Engineer: The target is 23S rRNA (guanine(745)-N(1))-methyltransferase from Planctomycetaceae, possibly just one domain of it: MTESSLVRRLAGVPRLFDALRWMLEGGYRGHHGVVARHLNNVGRVLDLGCGTGIYAPFFPPDSYVGADLSEAYIAAAQAKFPGHRFVVQDGTRTSFQEAEFDACMISGVLHHLDDSQAAQLLEEASRVVRPGGTIVVWEDIPSRWWNGVGHVIHRLDLGNHIRSPEGYRQLLQRHFTIVCSEHMRSGAMDYQVFQAKRPAAL

The starting nanobody, numbered sequentially along the chain, is: QVQLQESGGGLVQAGGSLRLSCAGSGRTSGIDRMAWFRQAPGKEREFVSSIILSIGFTVYRDSVKGRFTIARDNAANAVYLQMNSLKPEDTAVYYCAATVLGDPPPYWGQGTQVTVSS

Backbone model:
Amino acid sequence: MTESSLVRRLAGVPRLFDALRWMLEGGYRGHHGVVARHLNNVGRVLDLGCGTGIYAPFFPPDSYVGADLSEAYIAAAQAKFPGHRFVVQDGTRTSFQEAEFDACMISGVLHHLDDSQAAQLLEEASRVVRPGGTIVVWEDIPSRWWNGVGHVIHRLDLGNHIRSPEGYRQLLQRHFTIVCSEHMRSGAMDYQVFQAKRPAAL
Amino acid sequence: QVQLQESGGGLVQAGGSLRLSCAGSGRTSGIDRMAWFRQAPGKEREFVSSIILSIGFTVYRDSVKGRFTIARDNAANAVYLQMNSLKPEDTAVYYCAATVLGDPPPYWGQGTQVTVSS
């Protein structure tokens, strides 16, 4: 078996993991609900850490920009969602202008970042969203004790910085005023959702 | 693996209406989103509308919002685009597209011509 042959056989594995994750998330219906409830009609949205752009379909192309550090993810997003704008950016230090967006969404990103990195990302999100603009964050939280399936999934997710709801709240409160907080379950996964505002200019 | 067939295009007076249909065949069980795009002569293909099939969530280009309505057939793998108050600017080839879970590129139909006369 050559490395080329092994690589070709493994090329199908990412699609298999995506399908499995889709089933375990119950078709991502919980996440769809977050977008529908908190990001409807908010104006121009930055999807910071967009990955392959799974939330782009919820927005008109003229109202959405997806940003991710991974060139490979951005290429995949562009191929999957022609018409939507995707750009390669370091989310802690983007080339966007101050107050360029009406809203920013950050989904499934902070649990991969230590406190310093998370603070830098949230500071950048605050900079690029206009005063009074909306930030929506949702992240994995530790599964409840009665949710054995959720505990297994968290071990397989390889996220190193899954925090309690209070842990995520403390990170957000440095830059934003939290307006709404809710627990959301998506299939077997537990999430904490925050809708927050960048304070209005004084 | 997924084939899309548009129908319902044609010539119509300004202010009139048309209803486009898009039906999927082949391996349709994995379709999670269907969309309409259009391309006028000399212009790039542009998004018109989309629907997420599992939850019925719809998105519209600003210039068609309030005039066009996307809806799914109860059979789940077909969509319609009801186009009201048509303008000459809406003249284009309209394409149906389907996004399949796991496949990066969308599948495209062959297109149907819509011509709006003054």

Analyst: All structures and outcomes here come from computation, not from experiment.

Engineer: What does the first round, F57W in the binder's CDR2, do?

Analyst: It ranks better than the starting design and becomes the current lead. The phenylalanine rests against target F58 alone. Tryptophan keeps that contact, reaches target A36 and N40, and hydrogen-bonds to the backbone of F58. The gain probably comes from its broader ring and its NH donor, which phenylalanine lacks.

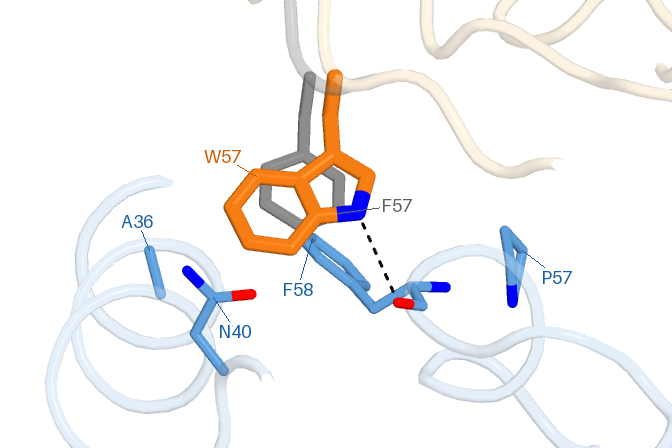
F57W beside target A36, N40, P57 and F58, with the old side chain gray, the new one orange and target residues blue. These views use one predicted model apiece and draw its polar contacts as dashes; a bond that most other predictions lack is treated as absent in the text.

Engineer: And S50V, also in CDR2?

Analyst: That ranks far worse, so serine stays. S50 only grazes target P57, yet with valine the binder has no reliable predicted placement. A branched side chain may crowd this spot, or the hydroxyl may support the loop, but the contacts cannot say.

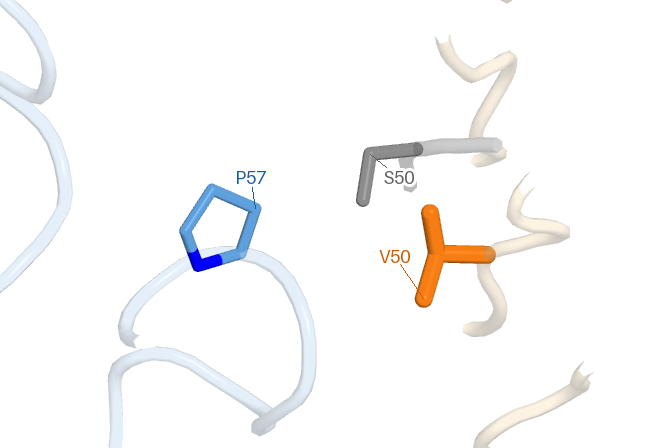
S50V with target P57.

Engineer: How does P104A in CDR3 fare?

Analyst: It is predicted to be neutral and is not kept. The proline's backbone hydrogen-bonds to that of target K80, whereas alanine lies against target A79 and K80. One modest interaction seems to substitute for another.

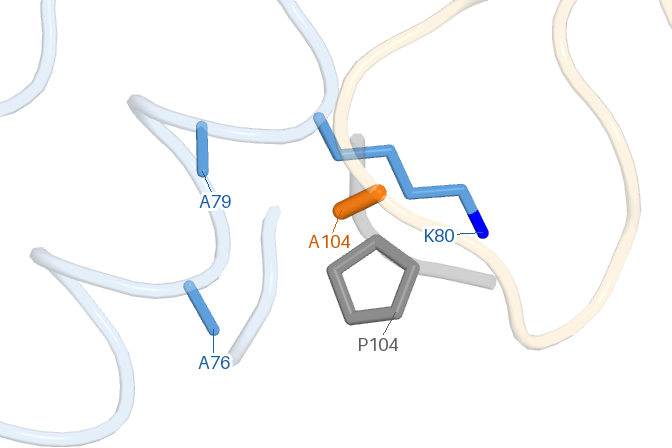
P104A with target A76, A79 and K80.

Engineer: What about R33Y in CDR1?

Analyst: It comes out far ahead in the prediction and joins W57 in the current lead. Arginine and tyrosine both sit against target P57 and F81, so the difference is likely chemical: a neutral aromatic ring suits those nonpolar rings better than a flexible, charged side chain. Binder T99 also gains a hydrogen bond to the backbone of target K80, which may contribute.

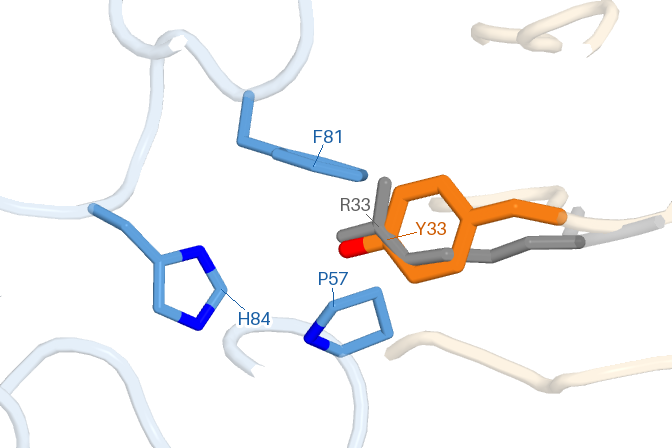
R33Y with target P57, F81 and H84.

Engineer: What happens with P106W in CDR3?

Analyst: Predicted affinity decreases, and proline stays. P106 nestles against target K80 and P82. Tryptophan keeps both, adds target F81 and hydrogen-bonds to the K80 backbone. However, binder T99 loses its hydrogen bond and packing with K80, and binder F37 loses target G83. A new salt bridge, R61 to D62, lies within the binder. The bulky ring appears to make its contacts at the expense of others.

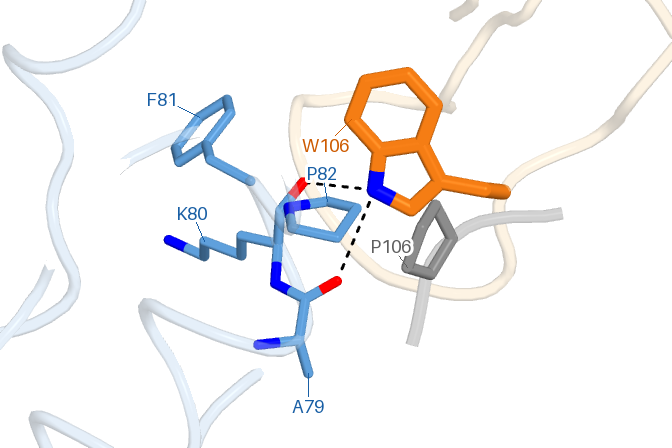
P106W with target A79, K80, F81 and P82.

Engineer: And P106K at the same position?

Analyst: It ranks far worse and is dropped. Lysine finds no lasting partner, and the binder shifts on the target. Binder Y33, F37 and I52 lose target F81, G83 and P57, respectively. In the new pose, binder W57 meets target V35, binder L101 meets target P57, and binder K65 hydrogen-bonds to target N41, but these evidently do not compensate.

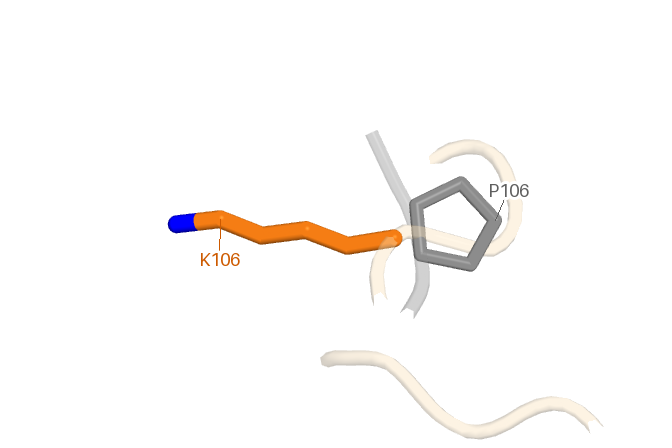
P106K, with the old binder overlaid on the new pose and no target residue near enough to draw.

Engineer: What does P106R give?

Analyst: Another large decrease in predicted affinity, so the current lead stands. Arginine also fails to settle on the target, and the pose moves, with the same losses and the same new contacts for binder W57 and L101. A long, positive side chain may be unwelcome so near target K80, itself positive.

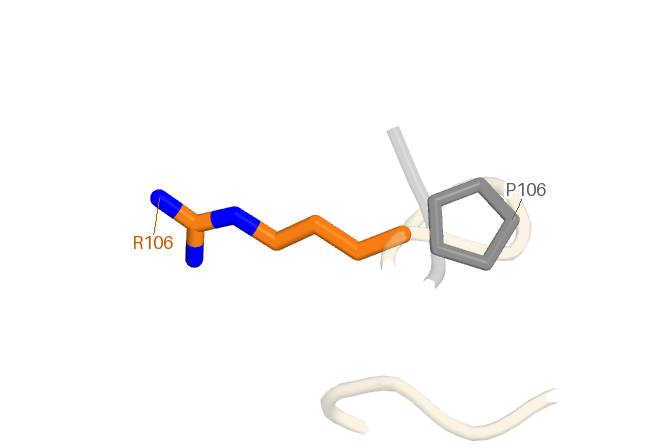
P106R, with the old binder overlaid on the new pose and no target residue near enough to draw.

Engineer: How about the neighbouring edit, P105V?

Analyst: This is predicted to be beneficial, and the current lead now carries F57W+R33Y+P105V. Proline just brushes target A79, and valine is only lightly in touch with A79 and K80. Meanwhile, the backbone of binder D103 gains a hydrogen bond to target K80, while binder T99 loses its own. Replacing the rigid proline may let CDR3 settle more favorably.

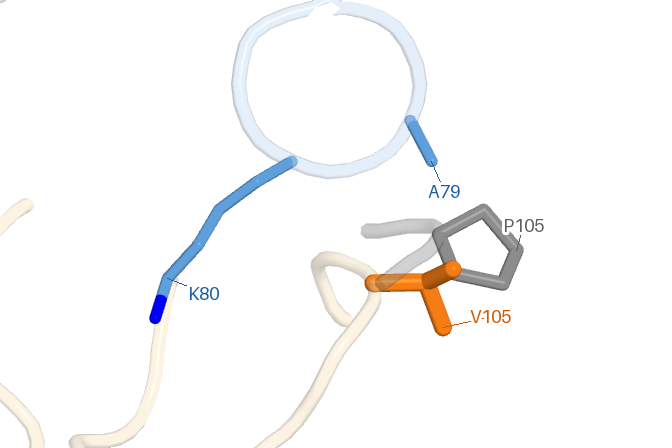
P105V with target A79 and K80.

Engineer: Where does V105A land?

Analyst: It ranks about level, and valine is retained. Alanine skims target A79 and K80 just as valine does. That suggests the previous gain owes more to removing proline than to valine's particular shape.

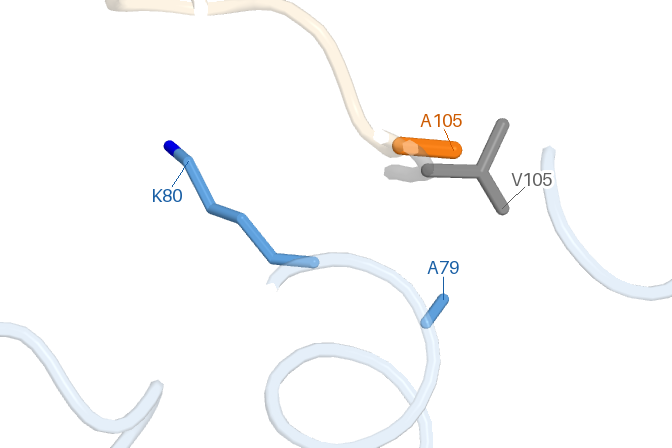
V105A with target A79 and K80.

Engineer: Back in CDR1, what does Y33K do?

Analyst: It falls far behind in the prediction, so tyrosine stays. The ring against target P57 and F81 is gone, and no dependable pose emerges. There are no new contacts to interpret, but lysine and the original arginine both trailing tyrosine suggests that this patch disfavors positive charge.

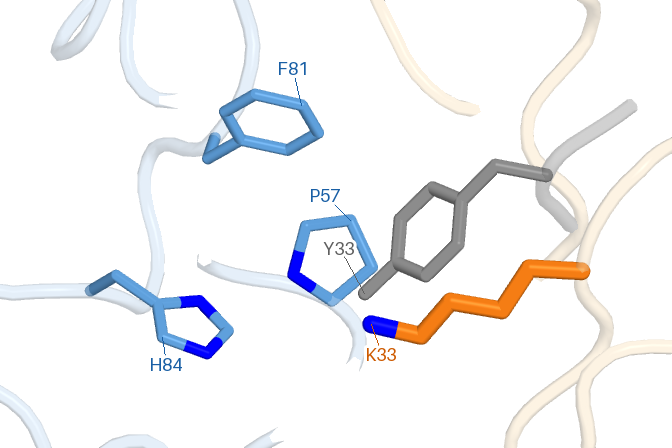
Y33K with target P57, F81 and H84.

Engineer: And I55L in CDR2?

Analyst: Predicted affinity is essentially unchanged, and the edit is left out. Isoleucine leans on target F58, and leucine touches target H32 as well. These similarly sized hydrophobic side chains appear interchangeable here.

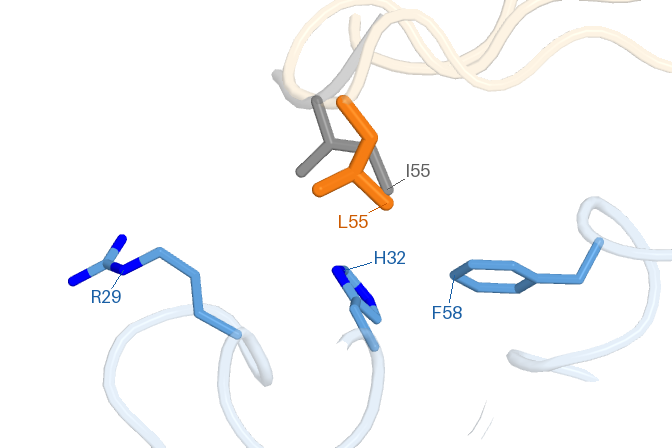
I55L with target R29, H32 and F58.

Engineer: What comes of L101W in CDR3?

Analyst: It ties with the current lead, which keeps leucine. L101 rests on target W22, and tryptophan extends that footprint to target D18 and A19. The contacts do not explain why the extra coverage brings no advantage.

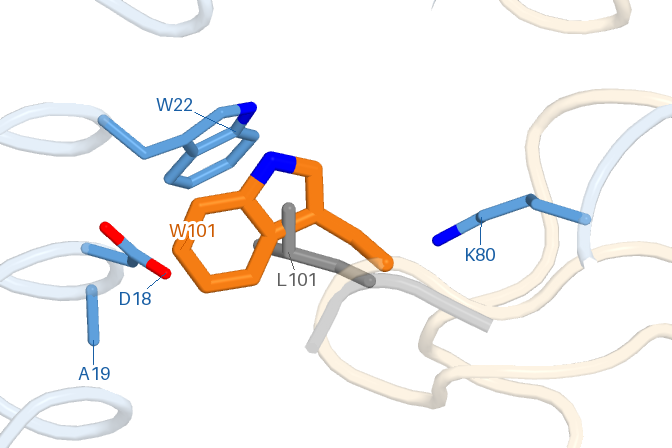
L101W with target D18, A19, W22 and K80.

Engineer: How does Y33L compare?

Analyst: It ranks worse and is set aside. Leucine still meets target P57 and F81, and binder I55 picks up target H32. The setback is smaller than with lysine, so being nonpolar seems to help, but a broad, flat ring probably fits this surface better.

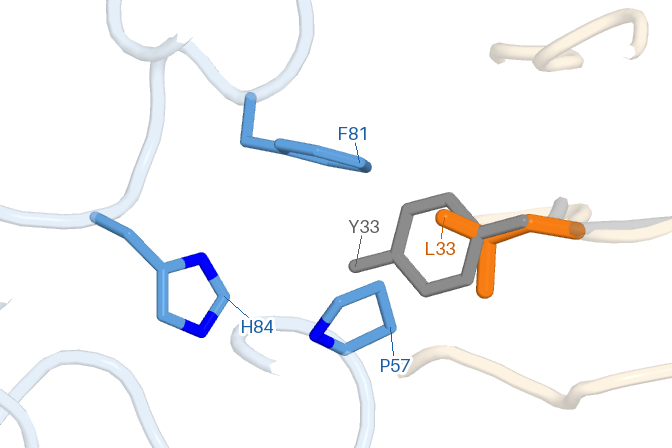
Y33L with target P57, F81 and H84.

Engineer: What about D103E in CDR3?

Analyst: The prediction is neutral, and aspartate remains. D103 forms a salt bridge with target R15 and a backbone hydrogen bond to target K80. The longer glutamate keeps only the hydrogen bond. The salt bridge therefore seems to add little, perhaps because water competes for the charges.

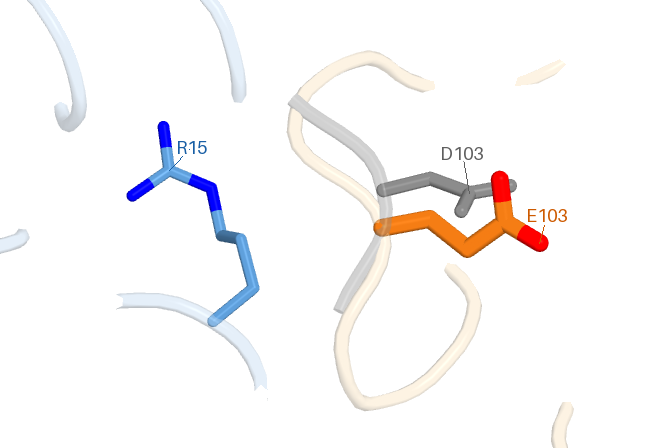
D103E with target R15.

Engineer: And P106L?

Analyst: It comes out even, so it is not adopted. Leucine holds on to target P82 but gives up proline's contact with target K80. Taken with tryptophan, lysine and arginine, this suggests the position accepts moderate nonpolar side chains more readily than bulky or positive ones.

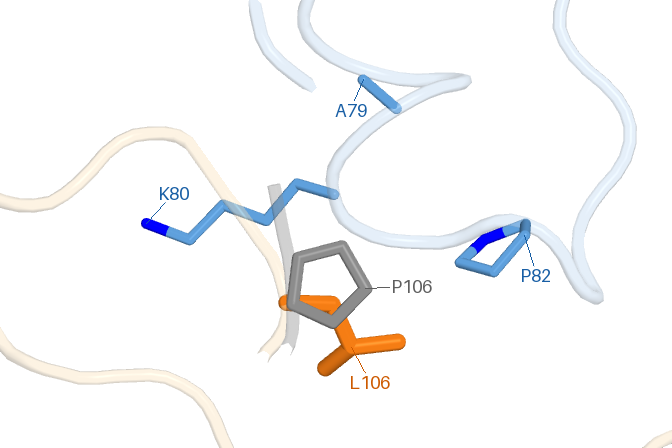
P106L with target A79, K80 and P82.

Engineer: What does G102S in CDR3 do?

Analyst: Predicted affinity holds steady, and glycine is kept. Both residues hydrogen-bond to target R15 through their backbone. Serine also rests against R15, and the backbone of binder L101 gains a hydrogen bond to target K80. There is apparently room for a small side chain, though the added contacts give no clear benefit.

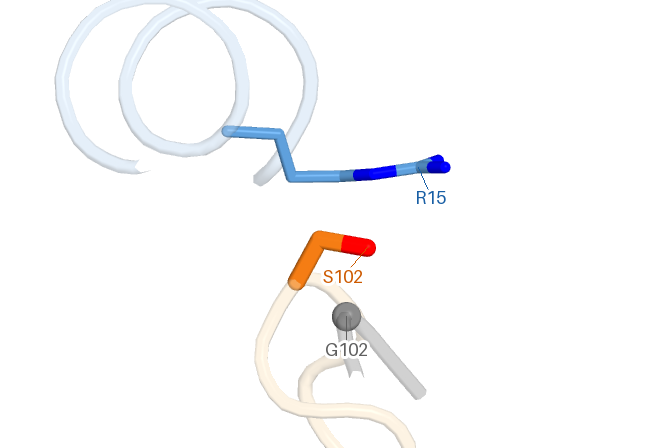
G102S with target R15.

Engineer: Which design is best overall?

Analyst: The one carrying R33Y+F57W+P105V, which ranks far better than the start and has a confidently predicted interface: QVQLQESGGGLVQAGGSLRLSCAGSGRTSGIDYMAWFRQAPGKEREFVSSIILSIGWTVYRDSVKGRFTIARDNAANAVYLQMNSLKPEDTAVYYCAATVLGDPVPYWGQGTQVTVSS

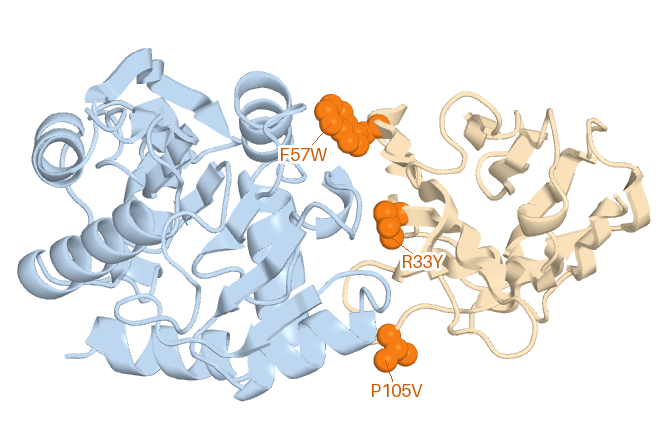
The final complex, with the target pale blue, the binder pale orange and side chains that differ from the start as orange spheres.

Engineer: So what does this target want from a binder?

Analyst: The predictions favor nonpolar coverage of the target's P57 to P61 and K80 to G83 stretches. An aromatic ring at binder position 33, against target P57 and F81, gives the largest gain. Tryptophan at binder position 57 covers target A36, N40 and F58 while donating a hydrogen bond. Binder I52, V59 and either isoleucine or leucine at 55 surround target F58, and framework residues F37, F47 and W108 meet target G83, P61 and P82, respectively. Of those supporting positions, only 55 is varied here.

In CDR3, they favor valine or alanine over proline at 105, and proline or leucine at 106, against target P82. The loop also uses backbone hydrogen bonds to target R15 and K80 and a hydrophobic residue at 101 against target W22, and it tolerates the edits tried at 101 to 104.

They disfavor positive side chains at binder positions 33 and 106, tryptophan at 106 and valine in place of S50. Extra contacts alone do not guarantee a higher predicted affinity, particularly when they displace existing ones.